The target was the bacterial bifunctional (p)ppGpp synthetase/guanosine-3',5'-bis(diphosphate) 3'-pyrophosphohydrolase.

Target sequence: MITDRIEEGFRYAAQVHAHQLREGAGTPYIAHPMAVCALVLEAGGDEDQAIAALLHDTAEDHGGRKRLEDIRQRFGERVAAIVEGCTDSLDRPKPPWRVRKERYLGHLAQAADDVLLVAMADKLHNARSVLIDYQQHGEAIWSRFAGGRDYAAWYLVELARLFGQKRPSVLADELTRVVREIVELVGSTGASGGL

Starting nanobody, numbered sequentially along the chain: QVQLVETGGGLVQAGGSLRLSCVASGGTISTYAMGWFRQAPGKERDFVAGIVWDFDLTYYQDSVKGRFTISRDNAKNTVYLQMNSLKPEDTAVYYCKAARFLFPYVEDVDAVWGRGTLVTVSS

This is the structural model for those sequences.
Amino acid sequence: MITDRIEEGFRYAAQVHAHQLREGAGTPYIAHPMAVCALVLEAGGDEDQAIAALLHDTAEDHGGRKRLEDIRQRFGERVAAIVEGCTDSLDRPKPPWRVRKERYLGHLAQAADDVLLVAMADKLHNARSVLIDYQQHGEAIWSRFAGGRDYAAWYLVELARLFGQKRPSVLADELTRVVREIVELVGSTGASGGL
Amino acid sequence: QVQLVETGGGLVQAGGSLRLSCVASGGTISTYAMGWFRQAPGKERDFVAGIVWDFDLTYYQDSVKGRFTISRDNAKNTVYLQMNSLKPEDTAVYYCKAARFLFPYVEDVDAVWGRGTLVTVSS
């Protein structure tokens, strides 16, 4: 059941991300947490998970541990715990990209089920965004990934396989499908099939 | 449980080529990654090349890129490592691994190793 709490979640996310743009595309950042929230709800997530989806980047992007405490006070312990479980790193300076992603994969392998649903929705939206951006900008999109095209493909494949093993679902199947399409894009520059 | 058998090791002169084979049997590998690791005397076992079976994604250690090629044959459940332009520093025992995840950041109690095959590259 959805209550007035989700309305507060929308307001909070909109305020925190008010001036933030998505890297590369330059669109309002709020579009991302809104899409993740919709995916969580469509997958049968509860109100806490939907609110956590709206807020999942607020601590990482804006205020760290102080932000997490504010979320706990306003939305409760479970929402704050899910947001924390979806957070890659609060360290400053941030570790190298590869270290952060490998560490996050290990974290997700041990994460609770309610965290996995939100994290998976987040990565599905990111993977879909890669396909859309590629259609608009082609190979130029890979410059946004510190490890380049091949390392980005590796990370997405590891995520899809991890989610498929830990939380089999229609959402996990969709992530796998999207990631397989991304791998085909990466492989097509190698031109191996039939030439 | 999956079992792995490596073949193709041997003695070769620098600049030469070898092809290693790893046959997987006794189970389904469609959700697995398979790869090659090597261990030189006195060194730790080091990653060489891997393939994620279901996605057909290949990846390599930097020191072997352009010289080594990993490939697979779905019908035979076999992974190959074509090693070209071999150097004396490539001398090692080469091990095939099958696991859900090749790297230790995800624990996989079902990981399987082959017995290894020796590759010696002489100058």

Every structure and binding outcome described here was predicted by computation, and none was measured.

Y32R seemed to diminish predicted affinity. The binder's Tyr32, in CDR1, had only grazed the target's Arg161, and Arg32 did no more. Placing a positive charge beside another arginine may have been unfavorable, though the contacts themselves showed no clear loss. The starting design remained the incumbent, the design against which the next variant was judged.

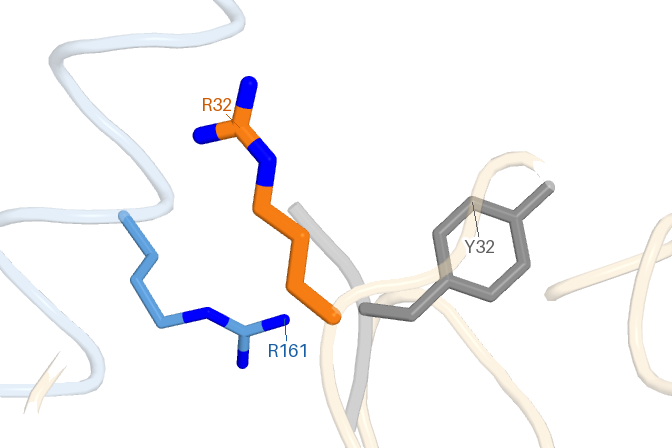
Y32R beside the target's Arg161, with the old side chain in gray, the new one in orange and target residues in blue. In every panel, a dashed line is a polar contact in that particular model; the text goes by what most predictions agree on, which may be fewer bonds.

V52A + Y105I sharply weakened predicted affinity for the target. In the incumbent, Val52 in CDR2 rested against the target's Val157 and Arg161, while Tyr105 in CDR3 lay against the target's Leu105 and hydrogen-bonded to Glu158. The variant could not be placed on the target with confidence. Alanine offers less nonpolar surface than valine, and isoleucine lacks tyrosine's ring and hydroxyl, so either change could have been responsible. Neither was kept.

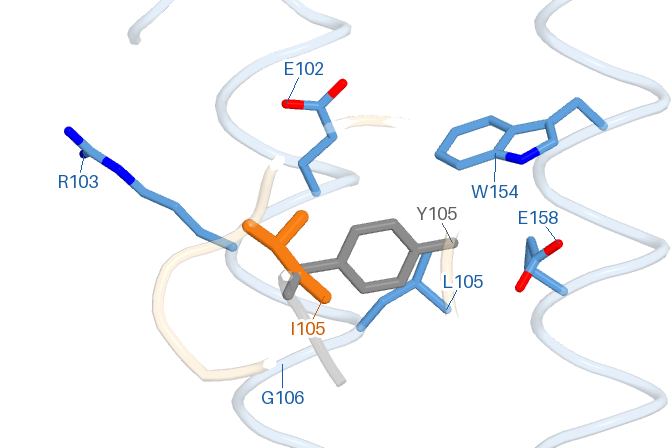
Y105I, with target residues including Leu105, Trp154 and Glu158.

F55D + Y105I greatly weakened binding in the prediction and gave no reliable complex. The binder's Phe55, in CDR2, had covered a broad helical patch made of the target's Val157, Arg161, Thr176, Val179 and Arg180. A phenyl ring suits both the valines and the hydrocarbon stems of the arginines, whereas a short, charged aspartate would probably leave that surface uncovered. Because the binder's Tyr105 was also replaced, the loss could not be assigned to position 55 alone.

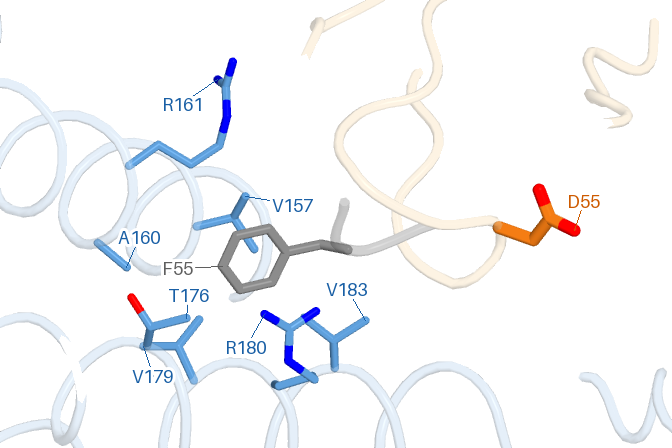
F55D, with the variant laid onto the earlier design's pose, among the target's Val157, Arg161, Thr176, Val179 and Arg180.

In the D54I + F55Y variant, predicted recognition of the target was far poorer than in the incumbent. The binder's Asp54 had held the target's Arg180 through a salt bridge and a backbone hydrogen bond. Isoleucine cannot form that salt bridge, and tyrosine at 55 adds a hydroxyl that may fit poorly in a largely nonpolar site. With no dependable pose, these explanations could not be separated, and both changes were dropped.

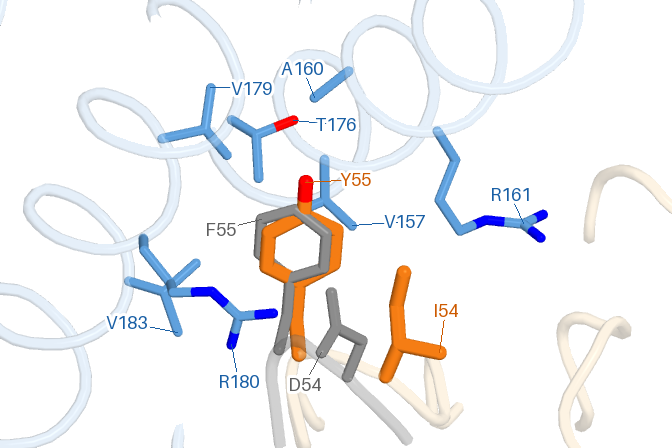
F55Y and D54I, with target residues including Val157, Arg161, Val179 and Arg180.

The L57F + F101N variant probably bound the target better, according to the prediction. The binder's Leu57, in CDR2, had sat against the target's Ala153, Trp154 and Val157. Phe57 kept those contacts and reached Val183 as well, as might be expected of a larger ring on a hydrophobic surface. In CDR3, Phe101 had leaned on the target's Glu158, Arg161 and Leu162, and Asn101 traded that packing for hydrogen bonds to Glu158, including its backbone.

The pose also shifted, bringing the binder's Phe103 onto the target's Leu105, its Pro104 onto Glu102 and its Tyr105 onto Arg98. The gain could have come from either change or from this rearrangement. The variant became the incumbent, carrying both changes forward.

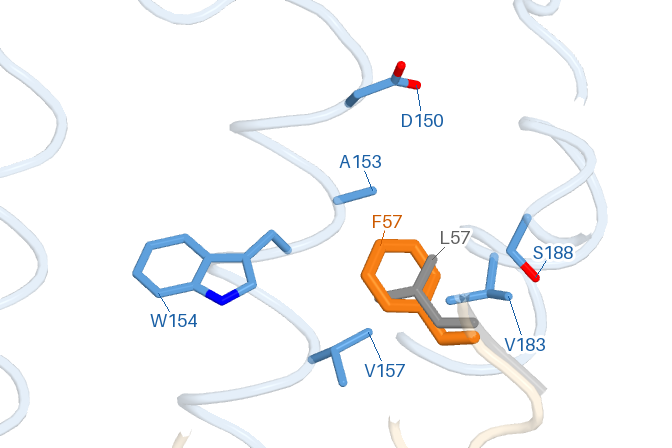
L57F, with target residues including Ala153, Trp154, Val157 and Val183.

For the F103N variant, computed binding was stronger than that of the incumbent. In CDR3, the binder's Phe103 had rested on the target's Leu105, whereas Asn103 lay against the target's Glu102 and hydrogen-bonded to its backbone. A small amide can make such a bond, which a phenyl ring cannot, and this may have seated the loop more favorably.

The pose moved again. The binder's Tyr105 left the target's Arg98 to pack against and hydrogen-bond with the target's Arg103, and framework Asp62 gained a hydrogen bond to the target's Tyr151. Meanwhile, the binder's Asn101 lost its bond to the backbone of Glu158, and its Pro104 drew back from Glu102. F103N was carried forward in the new incumbent.

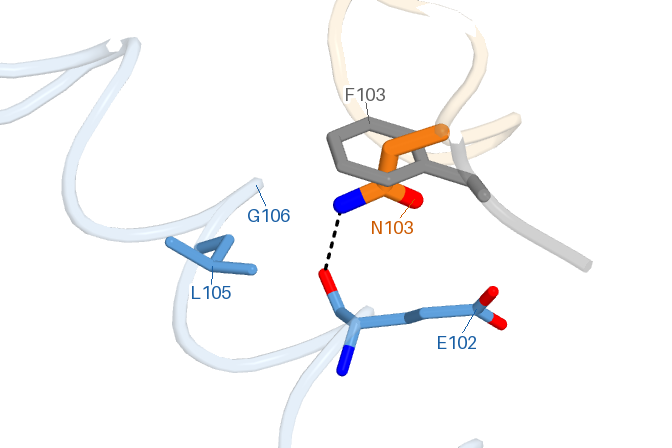
F103N, with the target's Glu102, Leu105 and Gly106.

D54Q + V106I seemed to leave predicted affinity intact. In the incumbent's pose, the binder's Asp54 lay against the target's Arg161 and formed a salt bridge with it, alongside the backbone hydrogen bond to Arg180. Gln54 retained only the backbone bond. In CDR3, Val106 had touched the target's Ala109, and the larger Ile106 reached the target's Leu105 too. Either the salt bridge mattered little or the added packing offset its loss. The incumbent stayed in place.

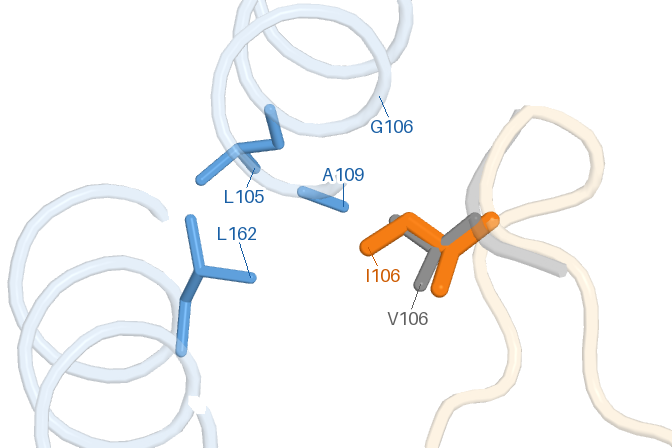
V106I, with the target's Leu105, Gly106, Ala109 and Leu162.

A33S + D54N weakened predicted affinity for the target. The binder's Ala33, in CDR1, had been at the edge of contact with the target's Arg161, and Ser33 hydrogen-bonded to it. Asn54 replaced the aspartate's salt bridge to Arg161 with a hydrogen bond and kept the backbone bond to Arg180. New hydrogen bonds were thus no guarantee of a gain, perhaps because polar groups must shed water to form them. The contacts did not reveal which change was costly, and neither was kept.

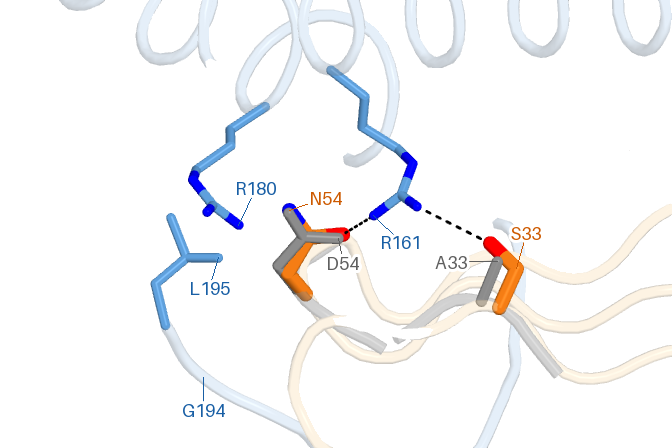
D54N and A33S, with target residues including Arg161 and Arg180.

D54Q + N101F improved predicted binding. The binder's Gln54 again gave up the salt bridge to the target's Arg161 while preserving the backbone bond to Arg180. The binder's Asn101 had by now only a marginal contact with the target's Glu158, and restoring phenylalanine there gave packing against Arg161, Leu162 and Gln165.

Since D54Q had been part of an earlier neutral pair, the returning ring was the likelier source of the gain, although it was not tested alone. This also suggested that the earlier benefit of L57F + F101N had not required asparagine, or that the shift in pose had altered what position 101 needed. The variant became the incumbent, with Gln54 and Phe101.

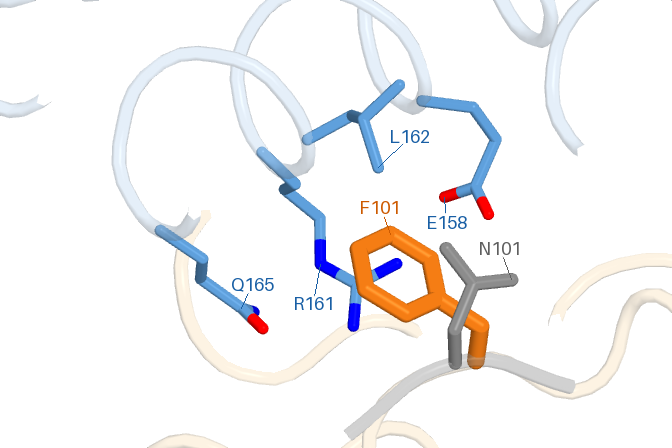
N101F, with the target's Glu158, Arg161, Leu162 and Gln165.

In the F55G + P104V variant, modelled recognition of the target fell far below that of the incumbent, and no trustworthy pose emerged. The binder's Phe55 had been nestled among the target's Val157, Ala160, Arg161, Thr176, Val179 and Arg180, and glycine has no side chain to fill that space. The binder's Pro104 had only brushed the target's Glu102, but replacing it could also have loosened CDR3. Loss of the phenyl ring was the more obvious suspect.

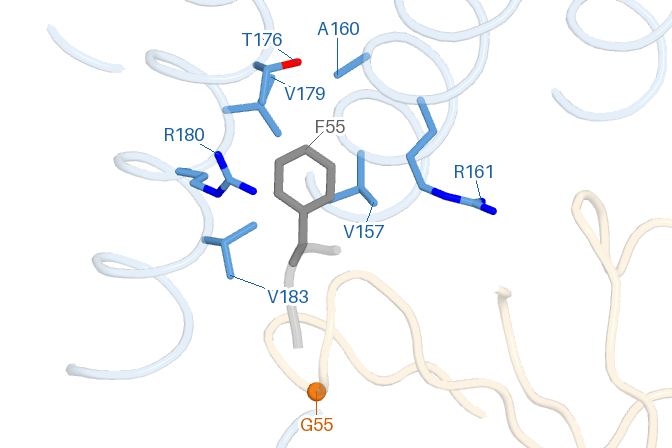
F55G, with the variant laid onto the earlier design's pose, among the target's Val157, Ala160, Arg161, Thr176, Val179 and Arg180.

The N103P variant probably bound the target much worse, with the prediction unable to settle on a complex. Proline cannot reproduce the hydrogen bond that the binder's Asn103 made to the backbone of the target's Glu102. It also restricts the main chain, here directly before the binder's Pro104. Since phenylalanine had supported a pose at this position without that bond, distortion of the loop may have contributed to so large a loss. Asn103 stayed.

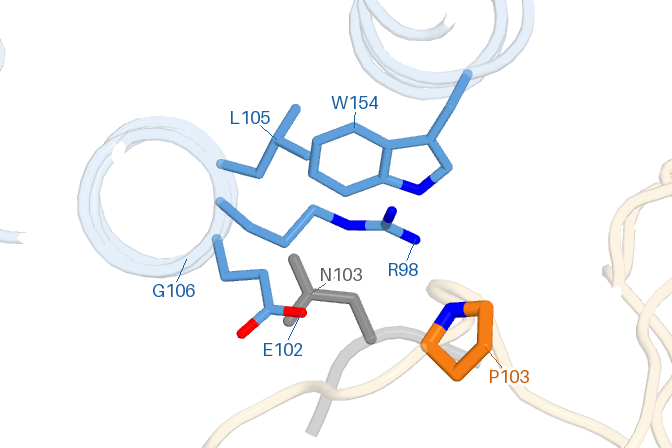
N103P, with target residues including Glu102, Leu105 and Gly106.

For the T58I + F101L variant, predicted binding was weaker than that of the incumbent. The binder's Thr58, in CDR2, had no consistent contact, and Ile58 merely skimmed the target's Ser188, Thr189 and Gly190. Leu101 kept contact with the target's Leu162 and touched Glu158, but lost the packing that Phe101 had against Arg161 and Gln165.

Elsewhere, the binder's Gln54 gained a hydrogen bond to Arg161, and its Arg100 gained packing and a backbone hydrogen bond with Gln165. These did not make up the difference. Leucine may have covered the site less well than a flat ring, though a cost from T58I could not be excluded. The variant was set aside.

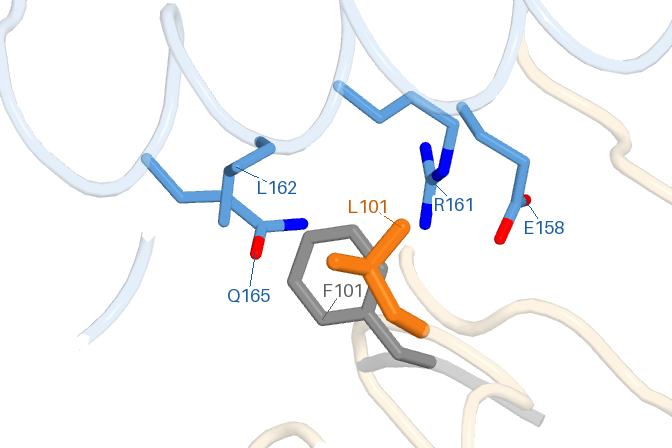
F101L, with the target's Glu158, Arg161, Leu162 and Gln165.

V52L + N103F seemed to diminish predicted affinity greatly. The binder's Val52 had touched the target's Arg161, and Leu52 extended to Val157 and Glu158 as well. Phe103 lay against the target's Glu102 and Leu105 but lacked the asparagine's hydrogen bond.

In the shifted pose, the binder's Tyr59 hydrogen-bonded to the target's Trp154, and its Leu102 made a backbone hydrogen bond with Glu158. However, the binder's Tyr105 moved from the target's Arg103 back to Arg98, and its Val106 lost the target's Leu105 and Ala109. Undoing the favorable F103N change probably explained part of the decline, and the bulkier Leu52 may have helped displace the binder. Neither change was kept.

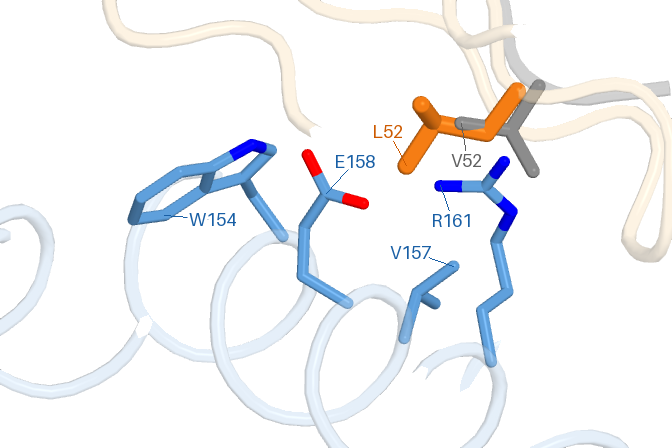
V52L, with the target's Trp154, Val157, Glu158 and Arg161.

V52I + F55D severely weakened predicted affinity and left the binder without a credible pose. Isoleucine was a modest enlargement of the binder's Val52, next to the target's Arg161, while aspartate removed the ring that spanned the patch from Val157 to Arg180. As before, nearby target arginines did not appear to make an acid a workable substitute for Phe55, though the effect of V52I alone remained unknown.

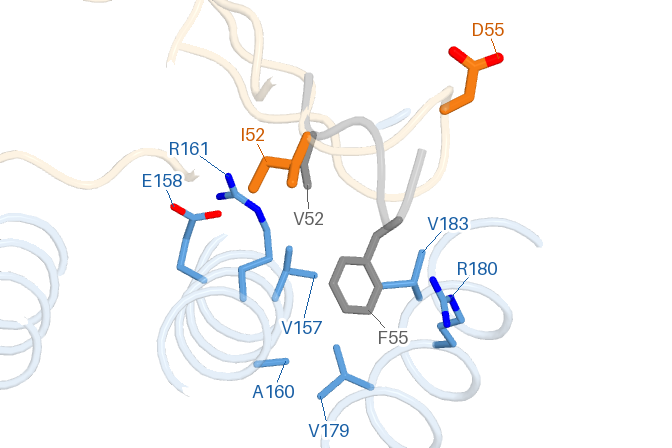
F55D and V52I, with the variant laid onto the earlier design's pose, near target residues including Val157, Arg161, Val179 and Arg180.

R100E greatly weakened computed binding. The binder's Arg100, in CDR3, had made a backbone hydrogen bond with the target's Arg161. Glu100 kept it and added packing against Gln165, so the contacts did not explain the result. The charge reversal may have disturbed the loop or its wider electrostatic fit, perhaps with the target's Glu158. Arg100 was retained.

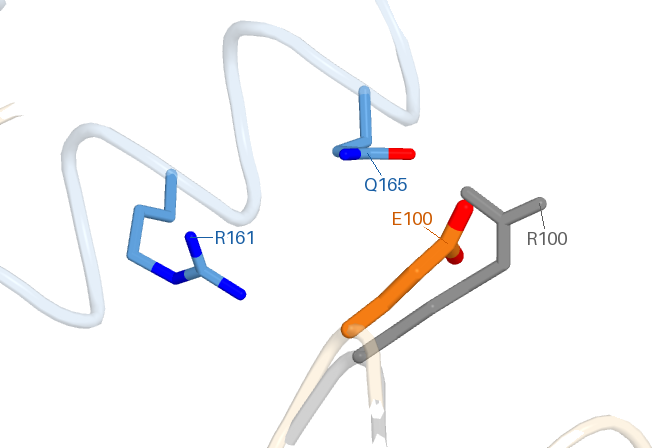
R100E, with the target's Arg161 and Gln165.

In the Y32Q + F55I variant, predicted recognition of the target was much poorer than in the incumbent, with no convincing placement of the binder. Its Tyr32 had made only glancing contact with the target's Arg161, while its Phe55 was central to the interface. Isoleucine is hydrophobic but smaller and branched, which suggested that shape mattered at 55 as well as nonpolar character. Y32Q may have contributed, given that Y32R alone had been unfavorable.

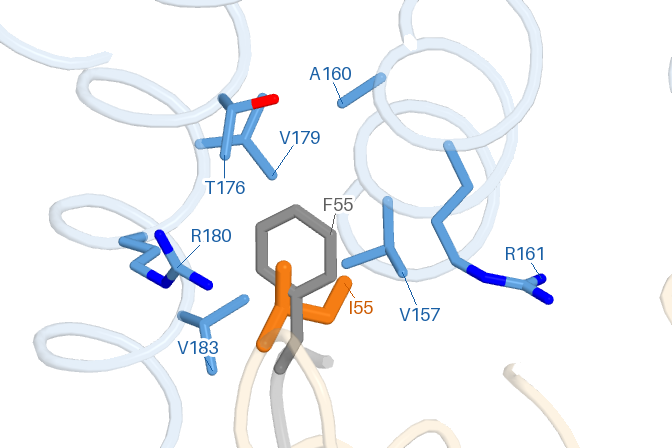
F55I, with the variant laid onto the earlier design's pose, among target residues including Val157, Ala160, Arg161, Val179 and Arg180.

The Q54Y + N103K variant probably bound far worse, as the prediction yielded no well-defined complex. The binder's Gln54 had contributed a backbone hydrogen bond with the target's Arg180, which tyrosine could in principle keep, although its bulk might crowd the site. At the binder's position 103, a long, charged lysine replaced the compact amide that bonded to the backbone of the target's Glu102. The nearby acid evidently did not rescue the pair, and both changes were discarded.

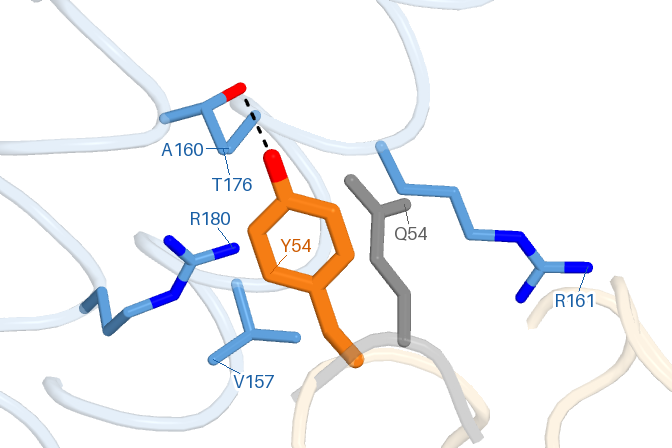
Q54Y, with target residues including Arg161, Thr176 and Arg180.

For the Y59M + N103L variant, modelled binding was weaker than that of the incumbent. The binder's Tyr59, in CDR2, had rested on the target's Trp154, and Met59 touched Asp150 and Tyr151 in addition. Leu103 still lay against the target's Glu102, but despite being close to asparagine in size, it could not supply the side-chain hydrogen bond.

The pose shifted, and the binder's Phe101 exchanged the target's Arg161 and Gln165 for Glu158. The binder's Leu102 and Tyr105 gained backbone hydrogen bonds with the target's Glu158 and Glu102, respectively, but Tyr105 lost its packing on the target's Arg103. The decline fitted a preference for asparagine at 103, although Y59M could have shared the blame. The incumbent was unchanged.

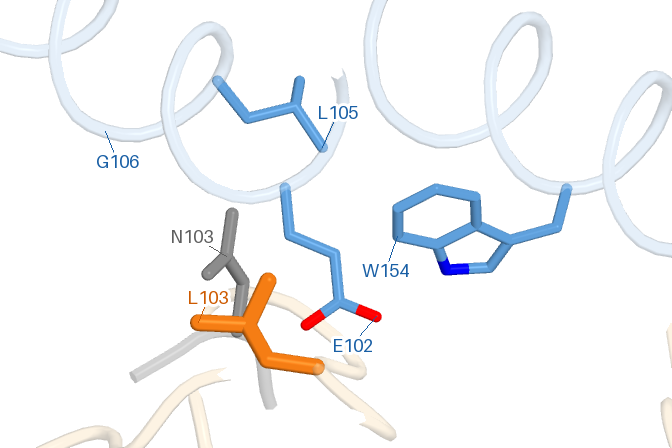
N103L, with the target's Glu102, Leu105, Gly106 and Trp154.

The best design overall was the one produced by D54Q + N101F. It differed from the start by D54Q + L57F + F103N, since position 101 had returned to phenylalanine. It was predicted to bind far better than the starting nanobody, with a confidently modelled interface.

Final sequence: QVQLVETGGGLVQAGGSLRLSCVASGGTISTYAMGWFRQAPGKERDFVAGIVWQFDFTYYQDSVKGRFTISRDNAKNTVYLQMNSLKPEDTAVYYCKAARFLNPYVEDVDAVWGRGTLVTVSS

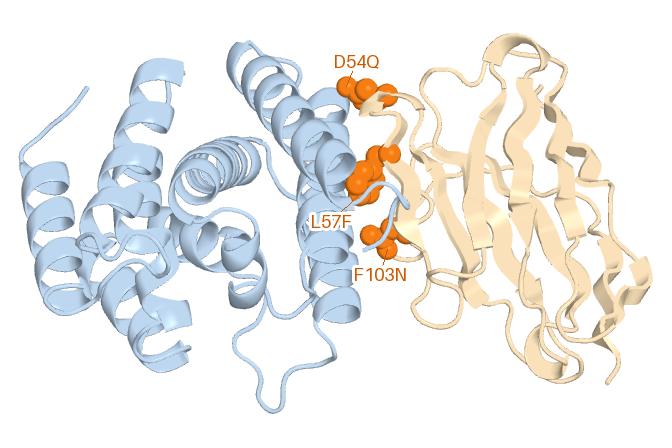
The whole final complex, with the target in pale blue, the binder in pale orange and the side chains that differ from the start as orange spheres.

The predictions favored a binder that laid aromatic rings across the target's helical face. In CDR2, Phe55 covered the patch around the target's Val157, Ala160, Arg161, Thr176, Val179 and Arg180. Every variant that replaced it lost a reliable pose, though each carried a second change. Phe57 covered the target's Ala153, Trp154, Val157 and Val183, with Tyr59 also on Trp154 and compact Val52 against Arg161. Position 54 bonded to the target's Arg180 through a backbone interaction and did not appear to need a negative charge, as glutamine served there.

In CDR3, the predictions favored arginine at 100, phenylalanine at 101 against the target's Arg161, Leu162 and Gln165, and a small amide at 103 to bond with the backbone of the target's Glu102. The binder's Tyr105 engaged the target's Glu102 and Arg103, and its Val106 met the target's Leu105 and Ala109. Framework Asp62 and Lys65 added a hydrogen bond to the target's Tyr151 and a salt bridge to its Asp150, respectively, though neither position was varied.

Changes tested alone argued against arginine at 32, glutamate at 100 and proline or phenylalanine at 103. Paired changes gave less certain grounds for avoiding replacements of Val52 and Phe55. Extra contacts often accompanied weaker predicted binding, so the predictions favored preserving the aromatic packing and the seating of CDR3 over simply touching more of the target.